Designing a nanobody against RuvC

The target is a viral RuvC, an enzyme that cuts the four-way DNA structures called Holliday junctions. The site spans helices, loops and neighbouring strands.

Target sequence: MKLISVDQSTSHCAVIFWQDDKPVDKKLIRTGSTHSKTKSKNVNYFPIITQQIDFVCDKLCEYVEEFQPEYFVLESPAMGAFGDAKATLLTLFRAINETLVEKTYLTKYQISSYTPTSVKAFARDYLPEEERLVNNKKRKMEKKDMVRACELTEYGFLEGLTLTTGKADYADAYFIGLKFIKDKQ

Starting nanobody, 124 residues: QVQLVESGGGLVQAGGSLRLSCAASGRITSLYTMGWFRQAPGKEREFVAAIRLINGRTYYADSVKGRFTISRDNAKNTVYLQMNSLKPEDTAVYYCAASTSGFPRKSTSPVEYWGQGTQVTVSS

The predicted pose of the binder on its target:
Amino acid sequence: MKLISVDQSTSHCAVIFWQDDKPVDKKLIRTGSTHSKTKSKNVNYFPIITQQIDFVCDKLCEYVEEFQPEYFVLESPAMGAFGDAKATLLTLFRAINETLVEKTYLTKYQISSYTPTSVKAFARDYLPEEERLVNNKKRKMEKKDMVRACELTEYGFLEGLTLTTGKADYADAYFIGLKFIKDKQ
Amino acid sequence: QVQLVESGGGLVQAGGSLRLSCAASGRITSLYTMGWFRQAPGKEREFVAAIRLINGRTYYADSVKGRFTISRDNAKNTVYLQMNSLKPEDTAVYYCAASTSGFPRKSTSPVEYWGQGTQVTVSS
Repeated sequence: MKLISVDQSTSHCAVIFWQDDKPVDKKLIRTGSTHSKTKSKNVNYFPIITQQIDFVCDKLCEYVEEFQPEYFVLESPAMGAFGDAKATLLTLFRAINETLVEKTYLTKYQISSYTPTSVKAFARDYLPEEERLVNNKKRKMEKKDMVRACELTEYGFLEGLTLTTGKADYADAYFIGLKFIKDKQ
Repeated sequence: QVQLVESGGGLVQAGGSLRLSCAASGRITSLYTMGWFRQAPGKEREFVAAIRLINGRTYYADSVKGRFTISRDNAKNTVYLQMNSLKPEDTAVYYCAASTSGFPRKSTSPVEYWGQGTQVTVSS
């Protein structure tokens, strides 16, 4: 089974390519505003947010056409959050779903999504048993915990990465994909 | 269940044309994609063309682009494959395929329903 899993955002869109239940490649899509005072190498800059969203969608369509996955899985927006950052994530989520169906061979039945809460709950079980509880309550999974769970589960996958090169984003995308694989079994 | 019935195969000289038909019946309202695969002797079944049933968007293998055209008749739940400028390497059994999934070029696993196949032979 070939799968693409994505932890999408405009700034750090982590993409993992899966073949036969194993990650075989990973890519990070980075965009930013041309109005930003500081520019980074390997970031694609645009004057408006909708152009950043379009770029992410176009790259994902390119990856779908190149890799030819049977399934595509991404993160759904968290319920109940508000503000400009949440509006951007909701817009990106809908844009990815609509663009993949419009521009690729994928149908809505080949595209799945999970909430951040469900992915974090799933990833907690990949920590050592003694680390799954804090004060007799389920651990609240944070970036460091997602990274640690990924490092223990897929040895070497995050090696050489930092936060600015997408370490935490790849860990999230890894568990989004692994959850889909386990749910298919 | 869904049943797929192909017709229109046969023998044709290189440079000639054939038109394949596939009629779908049964529980067809769940289908999103119909299309064609082919299998030459000693080779694996390969993607040829597909059509998205809701909006008519078409997809083609690189080897057939510009020569083959997939189309549909909504009233009859039938898809057609018009094959022009046929070459000897187009010789194969052609299978109608249907699914709720789209068809990657390198996998048959998303296909939920197959027809029985129809032979196309292109003589040199």

Numbering runs sequentially along each chain, not by an antibody scheme. All structures here are modelled, and all binding effects are predicted from them rather than measured. Each trial mutates the template, meaning the best binder so far.

1. With valine in place of Pro104 in CDR3, does the binder become less sticky toward the target? Yes, it is predicted to be less sticky. Neither version settles into a reliable pose, so contacts cannot explain the decline. The starting design remains the template.

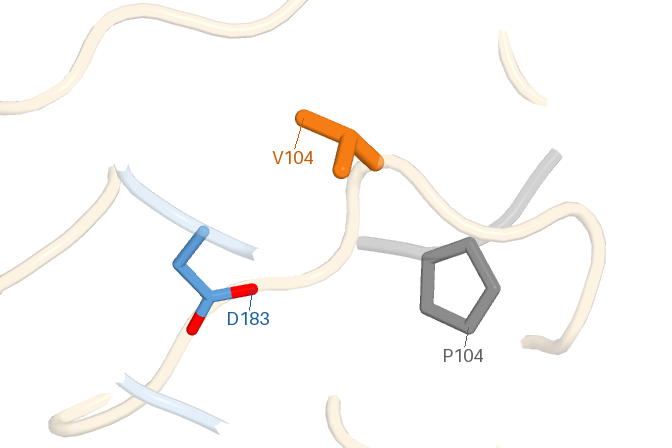
Valine in place of binder Pro104 near target Asp183, with the old binder overlaid on the new pose, the old side chain gray, the new orange and target residues blue. The close-ups each come from a single predicted structure, whose polar contacts are dashed; the text goes by what most predictions agree on, which may be fewer bonds.

2. Should we expect tryptophan in place of binder Pro104 to boost binding? No, expect a decline. The pose is again uncertain. With both a small and a large hydrophobic replacement faring worse, proline's rigid ring may help shape the loop. Proline stays.

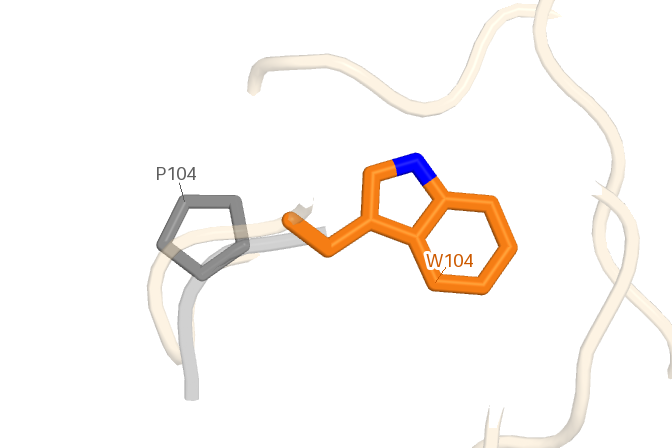
Tryptophan in place of binder Pro104, with the old binder overlaid on the new pose and no target residue close enough to draw.

3. What does leucine in place of Ser101 in CDR3 do? It enhances predicted binding. A credible pose now appears, with leucine resting against target Tyr109 and Gln110. The larger side chain probably offers a packing surface that serine lacks. Leucine joins the template.

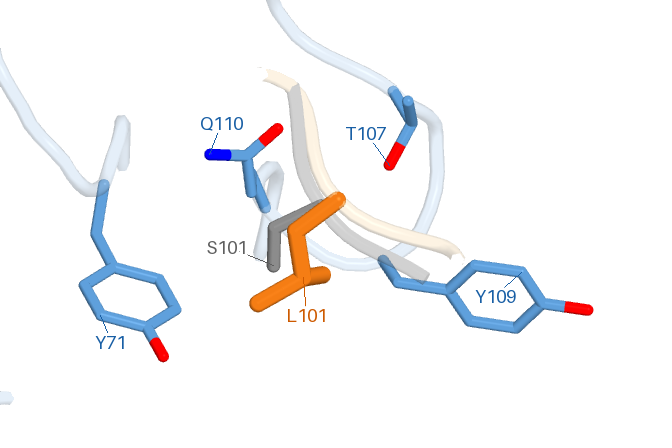
Leucine in place of binder Ser101, with target Tyr71, Thr107, Tyr109 and Gln110.

4. Is it true that lysine in place of Arg52 in CDR2 changes binding very little? No, predicted binding improves greatly. Arginine hydrogen-bonds to the backbone of target Val101, Thr104, Tyr105 and Leu106. Lysine keeps these bonds except that to Tyr105, which it lies against instead. Its compact charged tip may fit better among the backbone oxygens, though the contacts hardly explain so large a gain. Lysine is carried forward.

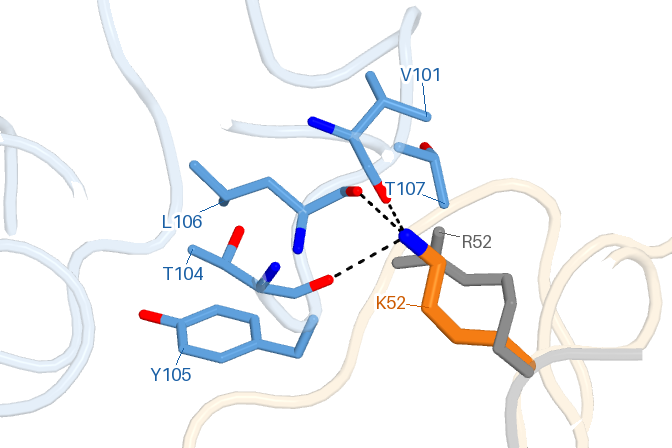
Lysine in place of binder Arg52, with target Val101, Thr104, Tyr105 and Leu106.

5. Does binding rise with histidine in place of Asn55 in CDR2 and tyrosine in place of Phe103 in CDR3? No, it is predicted to fall sharply. Asparagine only grazes target Val101 and Glu102, and phenylalanine only brushes target Tyr105, yet the variant has no dependable pose. Neither mutation can be blamed individually, and both are dropped.

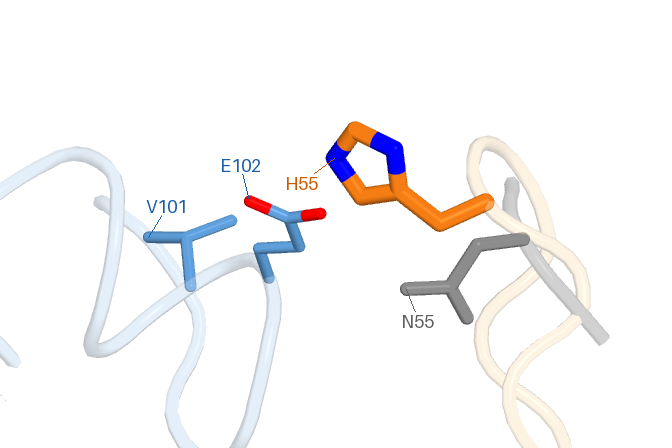
Histidine in place of binder Asn55, with target Val101 and Glu102.

6. With aspartate in place of Leu31 in CDR1 and leucine in place of Thr100 in CDR3, does the binder become less sticky? No, it is predicted to be stickier. Leu31 makes no lasting contact, whereas aspartate forms a salt bridge with target Lys108 and both hydrogen-bonds to and packs against target Tyr109. Leu100, like threonine, bonds through its backbone to target Thr107 and touches that same tyrosine. Elsewhere, binder Arg105 gains a salt bridge with target Glu65, while binder Tyr32 loses hold of target Thr107 and Lys108. The credit cannot be divided, and both mutations are kept.

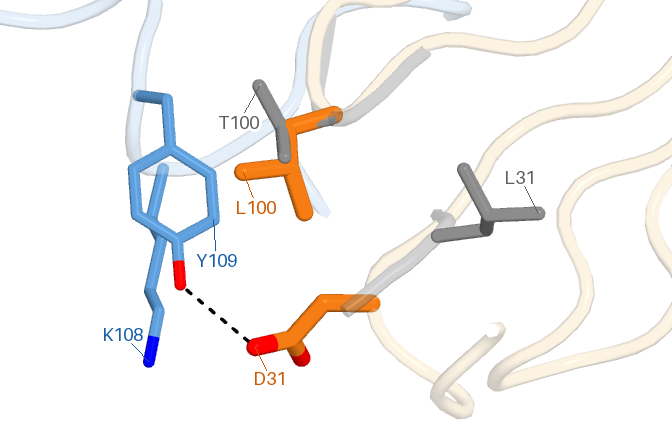
Aspartate in place of binder Leu31 and leucine in place of binder Thr100, with target Lys108 and Tyr109.

7. Should we expect lysine in place of binder Leu100 to boost binding? No, expect little change. The backbone bond to target Thr107 and packing against target Tyr109 persist, suggesting a tolerant position. Binder Asp31 loses its salt bridge and binder Tyr59 its contacts with target Thr104, without evident cost. Leucine stays.

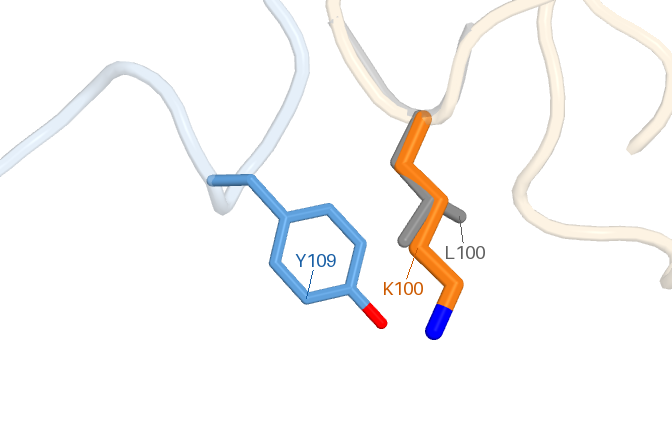
Lysine in place of binder Leu100, with target Tyr109.

8. What does asparagine in place of Ser109 in CDR3 do? It leaves predicted binding about the same. Both polar residues hydrogen-bond to target Glu70, and asparagine's added packing there seems to count for little. The template keeps serine.

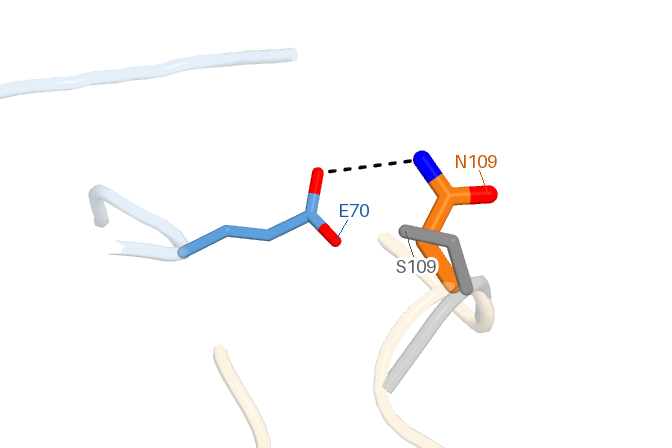
Asparagine in place of binder Ser109, with target Glu70.

9. Is it true that arginine in place of binder Leu101 changes binding very little? Yes, according to the prediction. Arginine gives up leucine's packing on target Tyr109 but still touches target Gln110, forms a salt bridge with target Glu70, and hydrogen-bonds to and leans on target Tyr71. The gains and the loss may roughly cancel. Leucine remains.

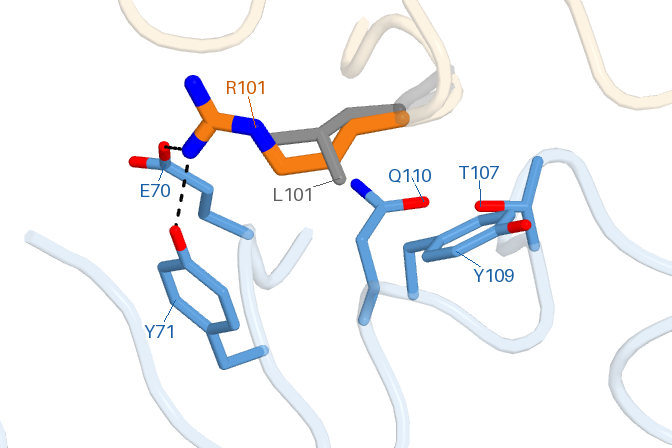
Arginine in place of binder Leu101, with target Glu70, Tyr71, Tyr109 and Gln110.

10. Does binding rise with histidine in place of binder Asp31? No, it falls in the model. Histidine only skims target Lys108 and Tyr109, losing aspartate's salt bridge, hydrogen bond and packing. Since the bridge alone disappears harmlessly in trial 7, the tyrosine contacts may matter too. Aspartate is retained.

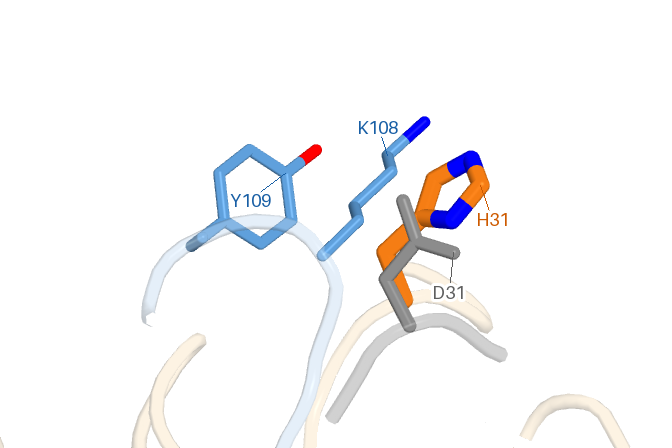
Histidine in place of binder Asp31, with target Lys108 and Tyr109.

11. With lysine in place of binder Leu101, does the binder become less sticky? No, it is predicted to be about equally sticky. Like arginine, lysine trades target Tyr109 for Glu70 and Tyr71 while still touching Gln110, though it also nears the like charge of target Lys184. Enough length for packing may matter more here than charge. The template is unchanged.

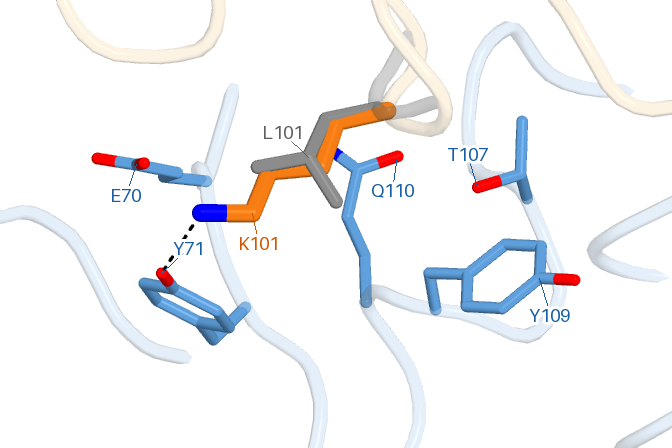
Lysine in place of binder Leu101, with target Glu70, Tyr71, Tyr109 and Gln110.

12. Should we expect a boost from phenylalanine in place of Tyr59 in CDR2 together with asparagine in place of Gly102 in CDR3? No, expect a steep decline. In the template, Tyr59 hydrogen-bonds to the backbone of target Thr104 and packs against target Thr104 and Tyr105, while glycine's backbone bonds to target Gln110. The variant has no trustworthy pose. The missing hydroxyl, crowding where glycine sits, or both could be responsible. Neither mutation is kept.

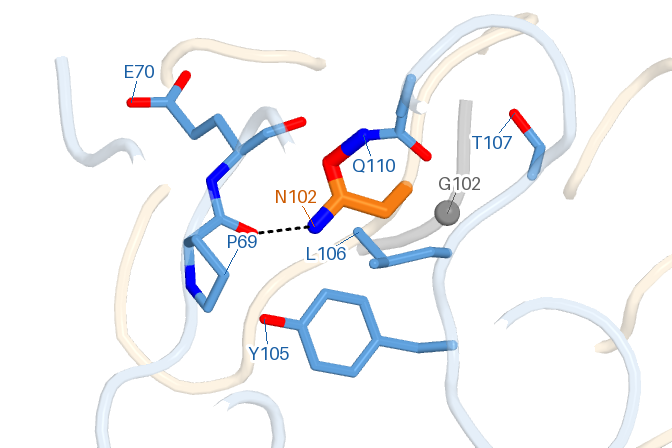
Asparagine in place of binder Gly102, with target Pro69, Glu70, Thr107 and Gln110.

13. What does proline in place of Arg105 in CDR3 do? It impairs predicted binding. Proline preserves the packing against target Gln68 but loses the backbone hydrogen bond to it and the salt bridge with target Glu65. Lacking both a charge and a backbone NH probably accounts for this. Arginine stays.

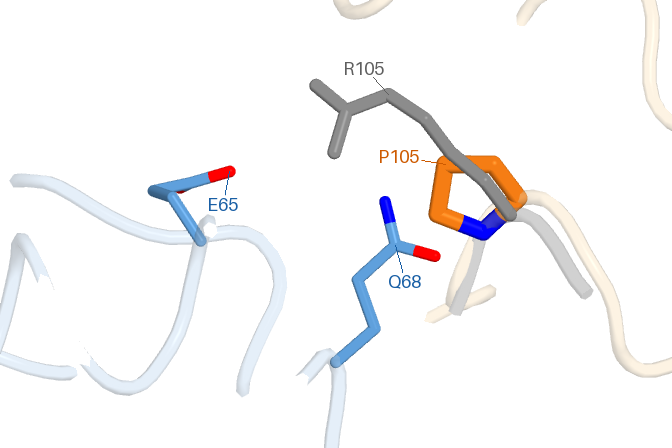
Proline in place of binder Arg105, with target Glu65 and Gln68.

14. Is it true that aspartate in place of Lys106 in CDR3 changes binding very little? No, predicted binding improves. The lysine has no stable partner, whereas aspartate forms a salt bridge with target Lys2. Reversing the charge appears to suit this positive spot, and aspartate enters the template.

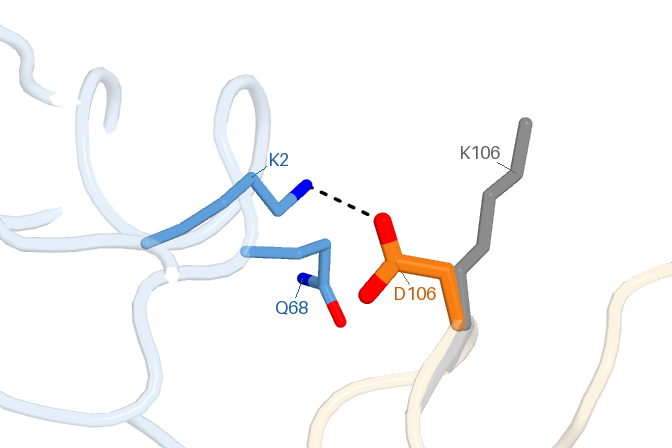
Aspartate in place of binder Lys106, with target Lys2 and Gln68.

15. Does binding rise with threonine in place of Pro110 in CDR3? No, the prediction stays essentially flat. Both residues rest against target Glu70, so that contact seems not to need proline's ring. The template keeps proline.

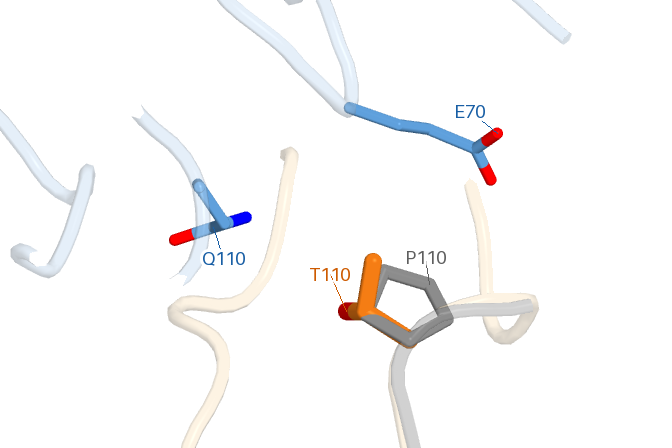
Threonine in place of binder Pro110, with target Glu70 and Gln110.

16. With isoleucine in place of binder Pro110, does the binder become less sticky? Yes, it is predicted to be less sticky. Isoleucine still packs against target Glu70, which also gains packing from binder Pro104 and a hydrogen bond from binder Ser107. These contacts do not explain the decline, though a bulkier, greasier side chain may sit poorly beside an acid. Proline remains.

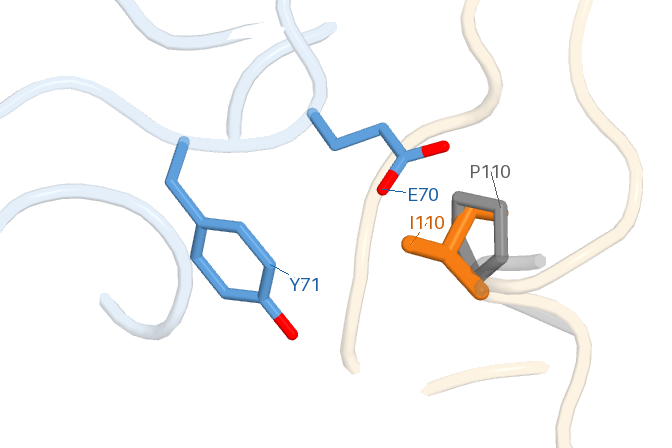
Isoleucine in place of binder Pro110, with target Glu70 and Tyr71.

The best design overall comes from trial 14 and carries the new residues Asp31, Lys52, Leu100, Leu101 and Asp106. It has a confidently modelled interface and far better predicted binding than the start.

Final sequence: QVQLVESGGGLVQAGGSLRLSCAASGRITSDYTMGWFRQAPGKEREFVAAIKLINGRTYYADSVKGRFTISRDNAKNTVYLQMNSLKPEDTAVYYCAASLLGFPRDSTSPVEYWGQGTQVTVSS

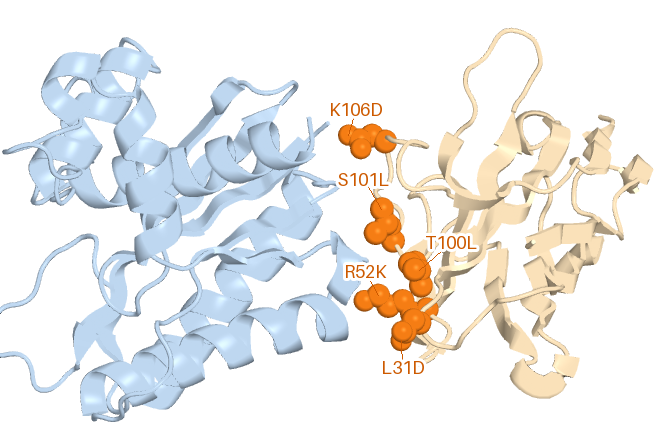
The final complex, with the target pale blue, the binder pale orange and side chains that differ from the start as orange spheres.

What does this target want from a binder? The predictions favor hydrogen bonds to its backbone between Val101 and Leu106, supplied by binder Lys52, Arg57 and Tyr59, with lysine much preferred to arginine at 52. They also favor complementary charges: binder Asp31 by target Lys108 and Tyr109, binder Arg105 by target Glu65, and binder Asp106 by target Lys2.

In CDR3, the backbones of binder residues 100 and 102 engage target Thr107 and Gln110. Binder position 101 suits a side chain long enough to pack, whether leucine, arginine or lysine, and 100 accepts leucine or lysine. Facing target Glu70, serine or asparagine serves at binder position 109, and proline or threonine at 110. Binder Pro104 lies against target Gln68 and Tyr105.

On the binder, the predictions discourage histidine at 31, proline at 105, isoleucine at 110 and, at least in the starting design, valine or tryptophan at 104. They also warn against His55 with Tyr103 and Phe59 with Asn102, mutations tested only as pairs.